Side-chain swaps in a minibinder against an Altiarchaeales antitoxin

The target was an antitoxin from unclassified Candidatus Altiarchaeales, or possibly one domain of it.

Target sequence: MTTASHYVFMDLEEMIKNGKYSKLHEISEKYSDRYNEDNELQTICDKIINSLATENQQELENIKKDLQQLINTRKMQTGGGSRLWFEDRR

Starting binder: SEAEEEIEEIADELLMYALMYVLINLAKKKLKKMLKKLRAAGKPDGKVDETIKKLRKAGVNMKKERDETAKQIKELEKELEAALKKLKNN

Computed backbone of the complex, before any changes:
């Protein structure tokens, strides 16, 4: 059940927590080989490709909403919301 | 507090932009593999190449939106820290 999307979220959350936004490309490259193992990531990537190939702006906005829902779902699984800013940054 | 909620919402937006950037890069890799297959088979590749160019533009835009959102968070962090310091001193 743990998938590449889970690890992508973990690395992105750590990047944001530490303010190290330069790591974004590195994180993107780290998971490129695991893309085929994650149906959720493949589905979203296919939606992005289709929305851009057909110039469908509404579909692109819907993808952003889907990602926001995924973030919200992950926060509920980790105990009632991410506190990326309010947890101690020690 | 309302300031803490605003920071959390902007941090979620930042995470969404970062995730979009990762997904756009994965989608580009998928299409580049498809492009290689089409060229090896001597098949038309113009639509795939055009879509890759659109993904490149989308990636640049997501990086710009991420950077702007990160600036907003840093500014709000300064405001929150100052406000909390005043409460602690009083």
């Amino acid at each position: 059940m743990t998938t590449a999307s889970h690890y992508v979220f973990m690395d992105l959350e750590e990047m944001i927590k530490n303010g190290k936004y330069s790591k974004l490309h590195e994180i993107s490259e780290k998971y490129s080989d695991r893309y085929n193992e994650d149906n959720e990531l493949q589905t979203i990537c296919d939606k992005i490709i289709n929305s851009l190939a057909t110039e469908n702006q509404q579909e692109l906005e819907n993808i952003k909403k889907d990602l926001q829902q995924l973030i919200n779902t992950r926060k509920m699984q980790t105990g009632g919301g991410s506190r990326l800013w309010f947890e101690d940054r020690r | 507090s309302e300031a803490e909620e605003e920071i959390e919402e902007i941090a979620d937006e930042l995470l969404m932009y970062a995730l979009m950037y990762v997904l756009i890069n994965l989608a580009k890799k998928k299409l580049k593999k498809m492009l290689k297959k089409l060229r090896a088979a001597g098949k038309p590749d113009g639509k795939v190449d055009e879509t890759i160019k659109k993904l490149r533009k989308a990636g640049v835009n997501m990086k710009k939106e991420r950077d702007e959102t990160a600036k907003q968070i840093k500014e709000l962090e300064k405001e929150l820290e100052a406000a909390l310091k005043k409460l602690k001193n009083n």

All structures here were modelled, and every effect on binding was predicted from those models rather than measured.

The first swap was I7V, in the binder's first helix, where isoleucine lay against the target's W85 and F86. By the model's reckoning, the variant was about as good a binder as the starting design, which remained the reference. Valine kept W85 but no longer reached F86, and binder L80 lost F86 too. Apparently this patch could spare a little packing.

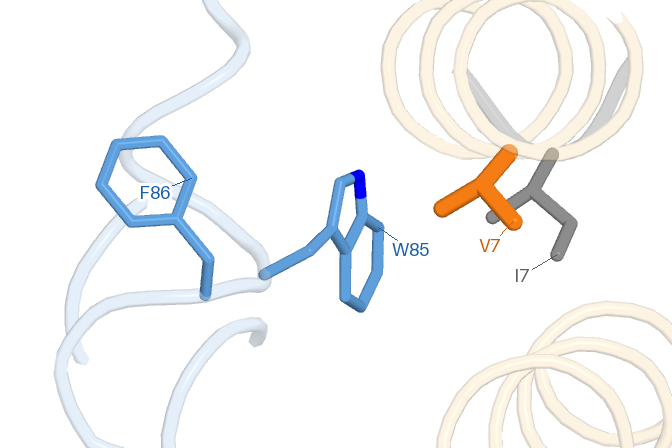
I7V beside target W85 and F86, with the old side chain in gray, the new one in orange and target residues in blue. These views use one predicted model apiece and draw its polar contacts as dashes; the text counts only contacts that most of the models share.

A11N, one turn along, put a polar amide in place of an alanine that touched target W85. The swap was expected to leave the complex about as stable as before and was not kept. Asparagine only grazed target I16, and binder I7 came away from W85, so the alanine's small contact probably contributed little.

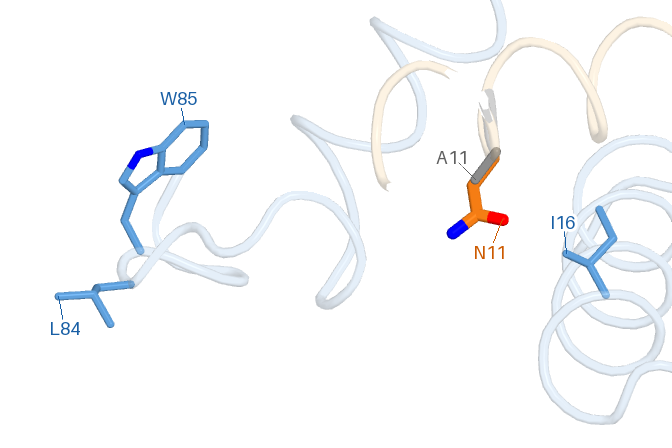
A11N with target I16, L84 and W85.

M20Y replaced a methionine in the middle of the first helix that rested on target I48 and L67. The variant was predicted to bind about as readily as the reference, so methionine stayed. Tyrosine held both contacts and added target K64, while binder T51 lost target A53 and binder R66 lost a hydrogen bond to the backbone of target Y21. There seemed to be room for a ring, but no net benefit.

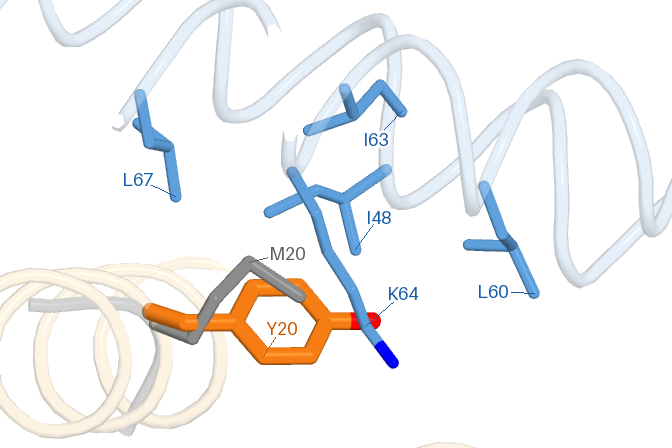
M20Y among target I48, L60, I63, K64 and L67.

L23W enlarged a first-helix leucine that nestled among target I44, C45, I48 and L67. After this swap, the binder showed a loss in predicted affinity, and the reference stood. Tryptophan traded L67 for target L41, and binder L26 lost target Y35, although other neighbors gained contacts. The indole may have been too bulky to sit comfortably in a hydrophobic site that suited leucine.

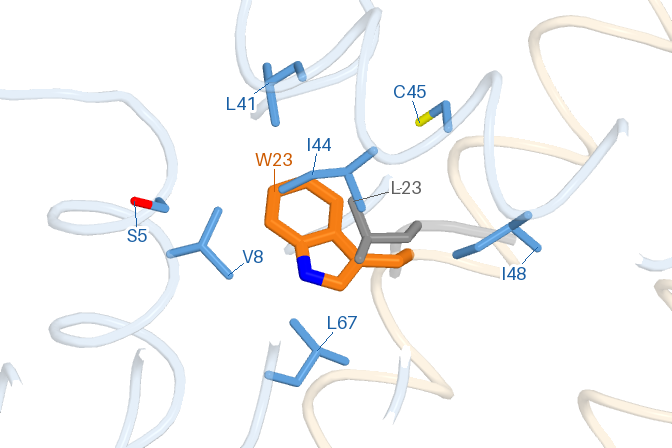
L23W with nearby target residues, including L41, I44, C45, I48 and L67.

N25T changed a first-helix asparagine that hydrogen-bonded to target S28. In the prediction, the binder likely held on much as before, and the swap was set aside. Threonine leaned on S28 without the hydrogen bond, suggesting that the bond was worth little or that packing made up for it.

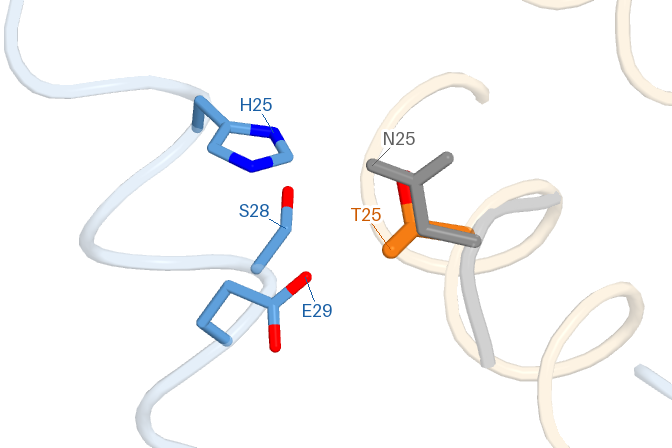
N25T next to target H25, S28 and E29.

L14F put an aromatic ring where a first-helix leucine met target I16 and Y21. The calculation placed it roughly level with the reference, so leucine was retained. Phenylalanine kept both partners and also reached target M15, while binder R66 lost its bond to the Y21 backbone. Either hydrophobic side chain appeared to serve here.

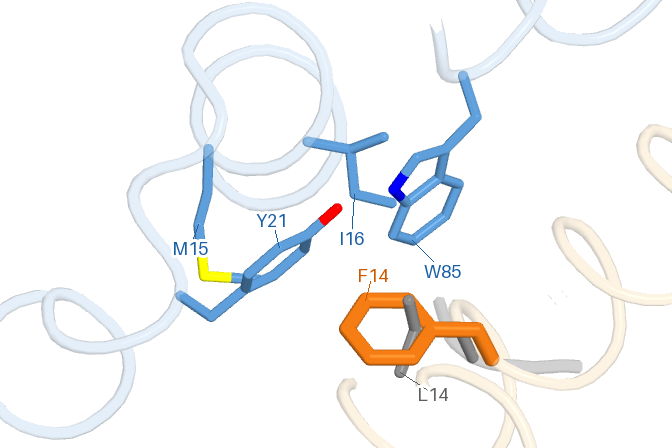
L14F with target M15, I16, Y21 and W85.

I73V shortened an isoleucine in the binder's second helix that touched target W85. The model judged this variant about as good a binder as the reference, and it was not carried forward. Valine still reached W85, which probably explained why the missing carbon mattered so little.

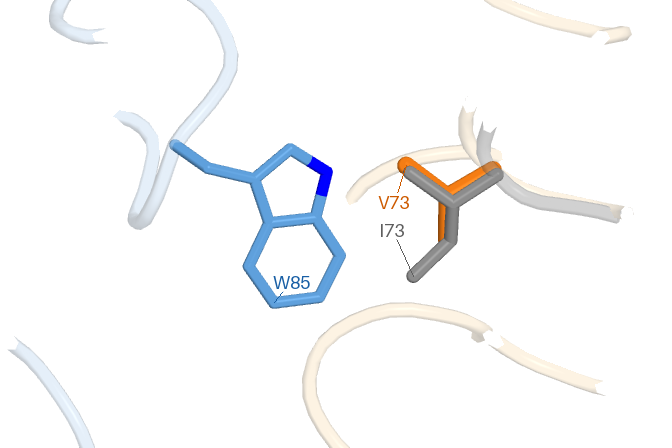
I73V beside target W85.

A27L lengthened a first-helix alanine whose only partner was target I49. The swap was expected to strengthen the complex greatly, and this variant became the reference. Leucine spanned target C45, I48 and I49, likely covering a hydrophobic stretch of helix that a methyl group had left underfilled. Contacts shifted elsewhere as well. Binder M16, K57 and A58 picked up target L67, E55 and L52, respectively, while binder L23, L31 and T51 let go of target I44, I49 and A53. Part of the gain may therefore have come from how the whole binder settled.

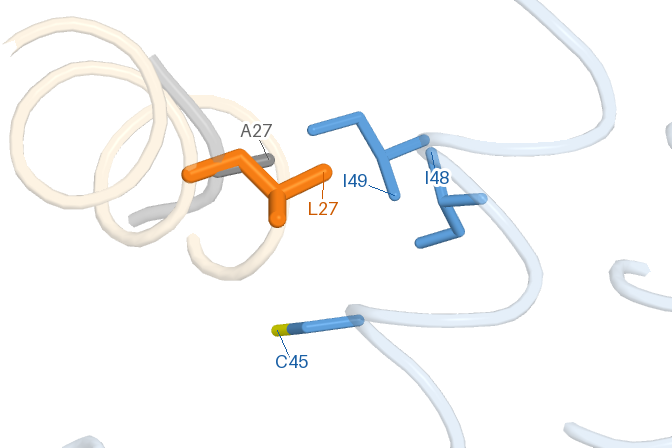
A27L against target C45, I48 and I49.

R56E, made with L27 in place, reversed the charge of a second-helix arginine that had no lasting contact with the target. The binder was now predicted to bind far less readily, and the swap was dropped. Glutamate found no steady partner either, so local contacts did not explain the result. Elsewhere, binder K30 lost its salt bridge to target D46, and binder K57 left target E55. A more negative binder might have been less suited to that acidic part of the target.

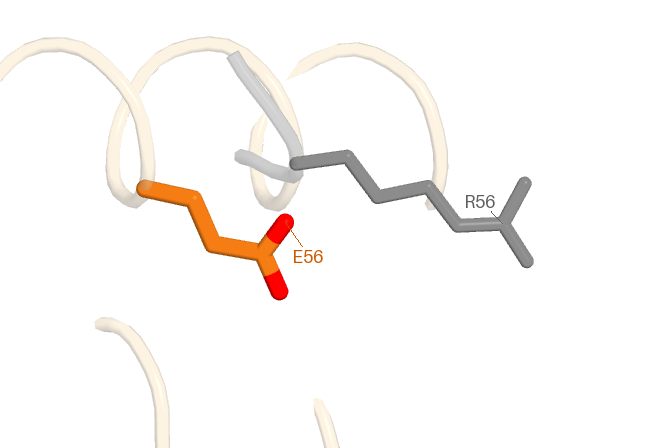
R56E, with the old binder overlaid on the new pose and no target residue near enough to draw.

L26Y replaced a first-helix leucine that, in the current reference, touched only target S32. The variant showed a gain in predicted affinity and became the reference, now carrying both A27L and L26Y. The tyrosine ring lay against target Y35 and C45, and its hydroxyl hydrogen-bonded to target Q42. Binder K30 also gained a bond to Q42, and binder V22 reached Y35, though a few other packing contacts lapsed. Tyrosine plausibly suited this spot because it offered both a ring for the nonpolar surface and a polar tip for the glutamine beside it.

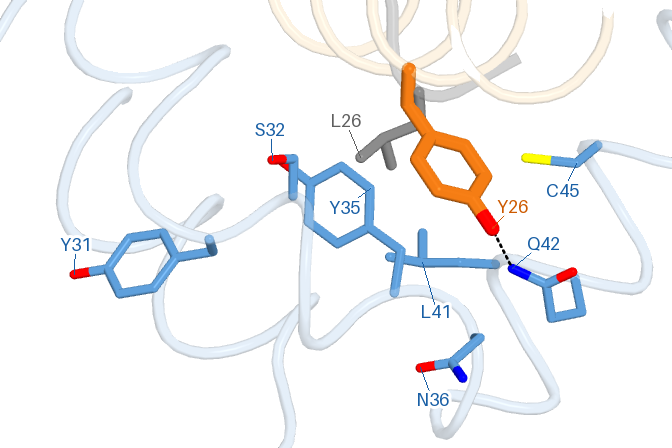
L26Y with surrounding target residues, including S32, Y35, Q42 and C45.

E8M removed the charge from a glutamate early in the first helix that lay along target R83 and hydrogen-bonded to target W85. According to the model, the binder likely bound about as tightly as before, so glutamate stayed. Methionine kept R83 and exchanged the W85 bond for packing against target F86, apparently an even trade.

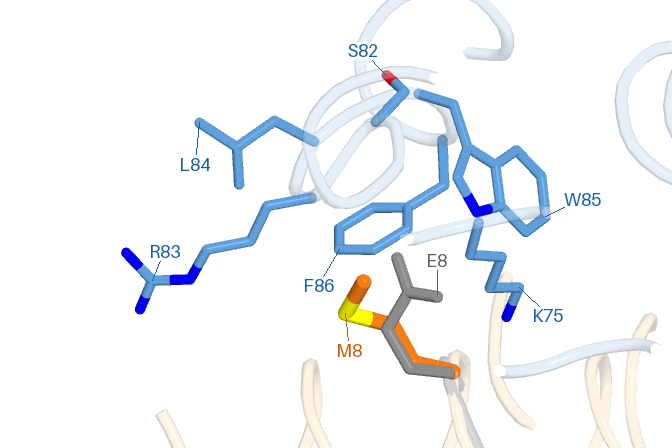
E8M near target K75 and the stretch from S82 to F86.

Y17F took the hydroxyl off a first-helix tyrosine that rested against target K64. The prediction put this variant far below the reference, and it was discarded. Phenylalanine made no persistent target contact. Binder K30 also lost its bond to target Q42, and binder K54 and K57 left target A53 and E55. The hydroxyl may have helped hold the ring near the lysine, but no hydrogen bond was seen there, and the size of the drop was only partly explained.

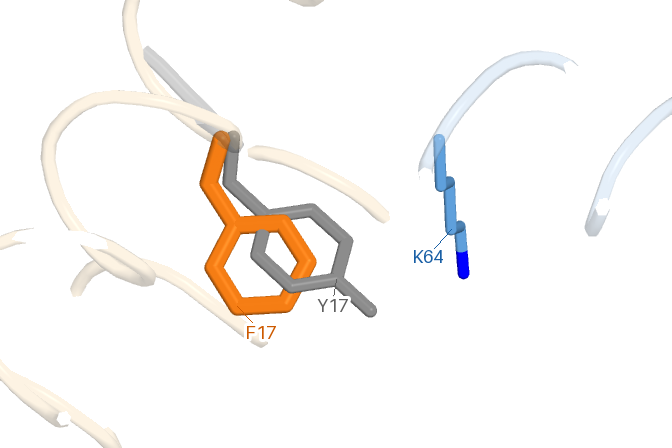
Y17F beside target K64.

L87A trimmed a leucine near the end of the second helix that contacted target F86. By the model's estimate, this was a much weaker binder than the reference, so leucine was kept. Alanine had no steady hold on the target, and binder M16 and E81 lost their packing with target I71 and Y21. The leucine probably helped anchor this end of the binder against the F86 ring.

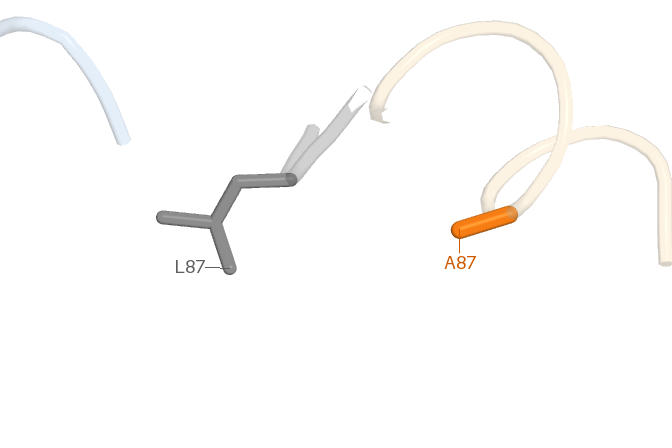
L87A, with the old binder superimposed on the new pose and no target residue within drawing range.

L14D introduced a negative charge at a first-helix leucine that by now touched only target I16. The swap was expected to weaken the complex severely and was not adopted. Aspartate stayed against I16 and even hydrogen-bonded to target Y21, but binder E4 and I7 both lost target F86. Since phenylalanine had been tolerated here, the likely problem was the cost of stripping water from a carboxylate in a hydrophobic patch, which the new bond could not repay.

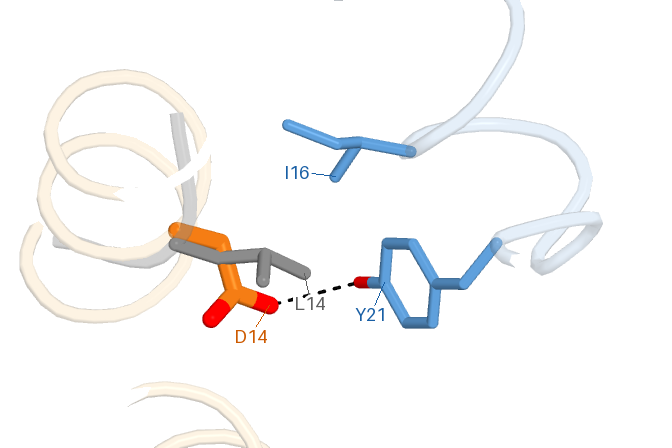
L14D with target I16 and Y21.

E81D shortened a second-helix glutamate that packed against and hydrogen-bonded to target Y21 while forming a salt bridge with target R89. The variant's computed affinity was about equal to that of the reference, which stayed unchanged. Aspartate kept the salt bridge but lost Y21. New contacts, including binder L14 with Y21 and binder L84 with R89, may have compensated.

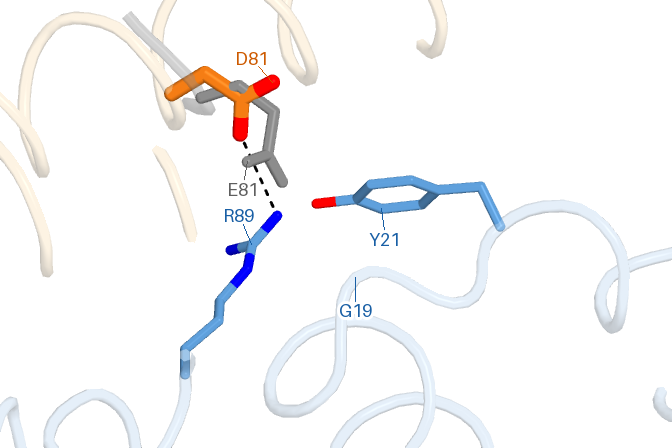
E81D with target G19, Y21 and R89.

I7Y placed a large ring in the first helix where isoleucine touched target W85 and F86. The modelled binder likely bound more loosely, and the swap was left out. Tyrosine lay against target R83 and L84 instead, and binder E4 lost F86. Given that the smaller valine had been tolerated, the ring was probably too large for the isoleucine's place.

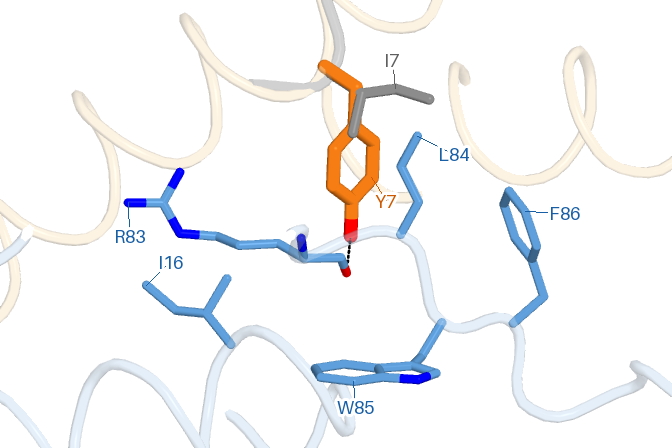
I7Y near target I16, R83, L84, W85 and F86.

Y26F removed the hydroxyl from the first-helix tyrosine that sat on target Y35 and C45 and bonded to target Q42. The binder was predicted to bind far less readily, so tyrosine remained. Phenylalanine preserved the packing with Y35 and C45, but Q42 lost its hydrogen bonds to both this position and binder K30. Because the side chains differed only by the hydroxyl, this pointed to the small polar network around Q42 as a main reason tyrosine had helped.

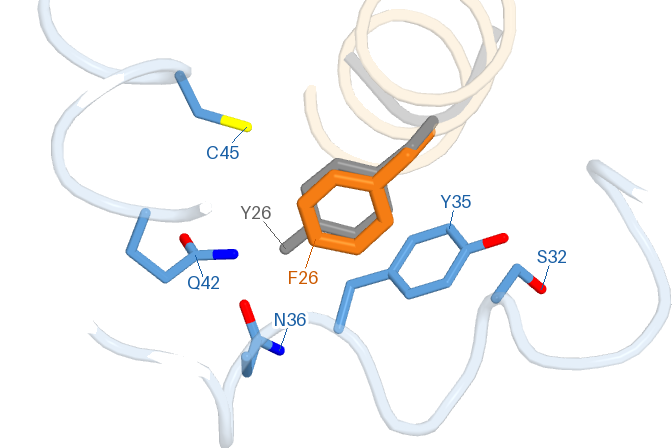
Y26F with target S32, Y35, N36, Q42 and C45.

E77S put a small, neutral side chain in place of a second-helix glutamate that leaned on target Y21. The calculation ranked it about level with the reference, and it was not taken forward. Serine still touched Y21, which lost its hydrogen bond to binder E81 but gained contact with binder L14. Neither length nor charge seemed essential at position 77.

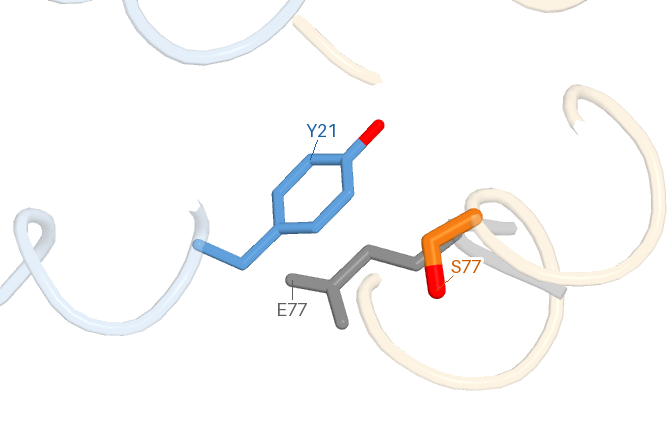
E77S beside target Y21.

The best design overall was the starting binder plus A27L and L26Y. It was predicted to bind far better than the start, and its interface was modelled with confidence.

Final binder: SEAEEEIEEIADELLMYALMYVLINYLKKKLKKMLKKLRAAGKPDGKVDETIKKLRKAGVNMKKERDETAKQIKELEKELEAALKKLKNN

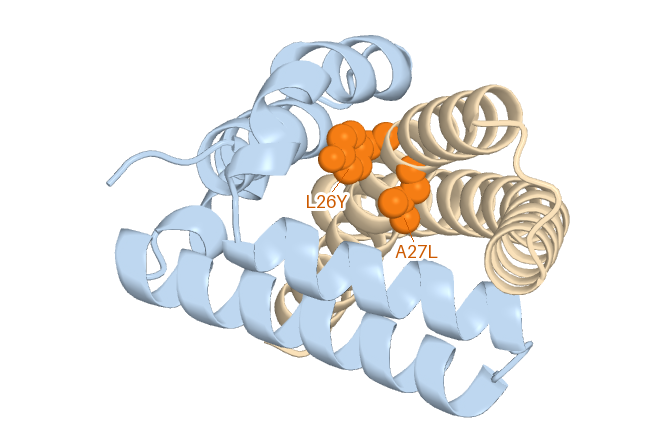
The whole final complex, with the target in pale blue, the binder in pale orange and the changed side chains, Y26 and L27, as orange spheres.

For this target, the predictions favored a first helix with a well-fitted hydrophobic face. Binder L15, M16, L19, M20 and L23 covered a surface that included target L12, I16, I48, L67 and I71, although positions 15, 16 and 19 were never varied. The clearest preferences were for leucine at binder position 27, across target C45, I48 and I49, and for tyrosine at 26, with its hydroxyl reaching target Q42. The predictions also favored keeping binder Y17 against target K64, binder L87 against target F86, a hydrophobic residue at 14 and modest aliphatic side chains at 7 and 23.

They disfavored tyrosine at binder position 7, tryptophan at 23, aspartate at 14, alanine at 87 and removal of the hydroxyl at 17 or 26. Glutamate at 56 was also strongly disfavored, even without a direct contact. Binder positions 8, 11, 20, 25, 73, 77 and 81 each tolerated the one swap tried, with no clear predicted gain.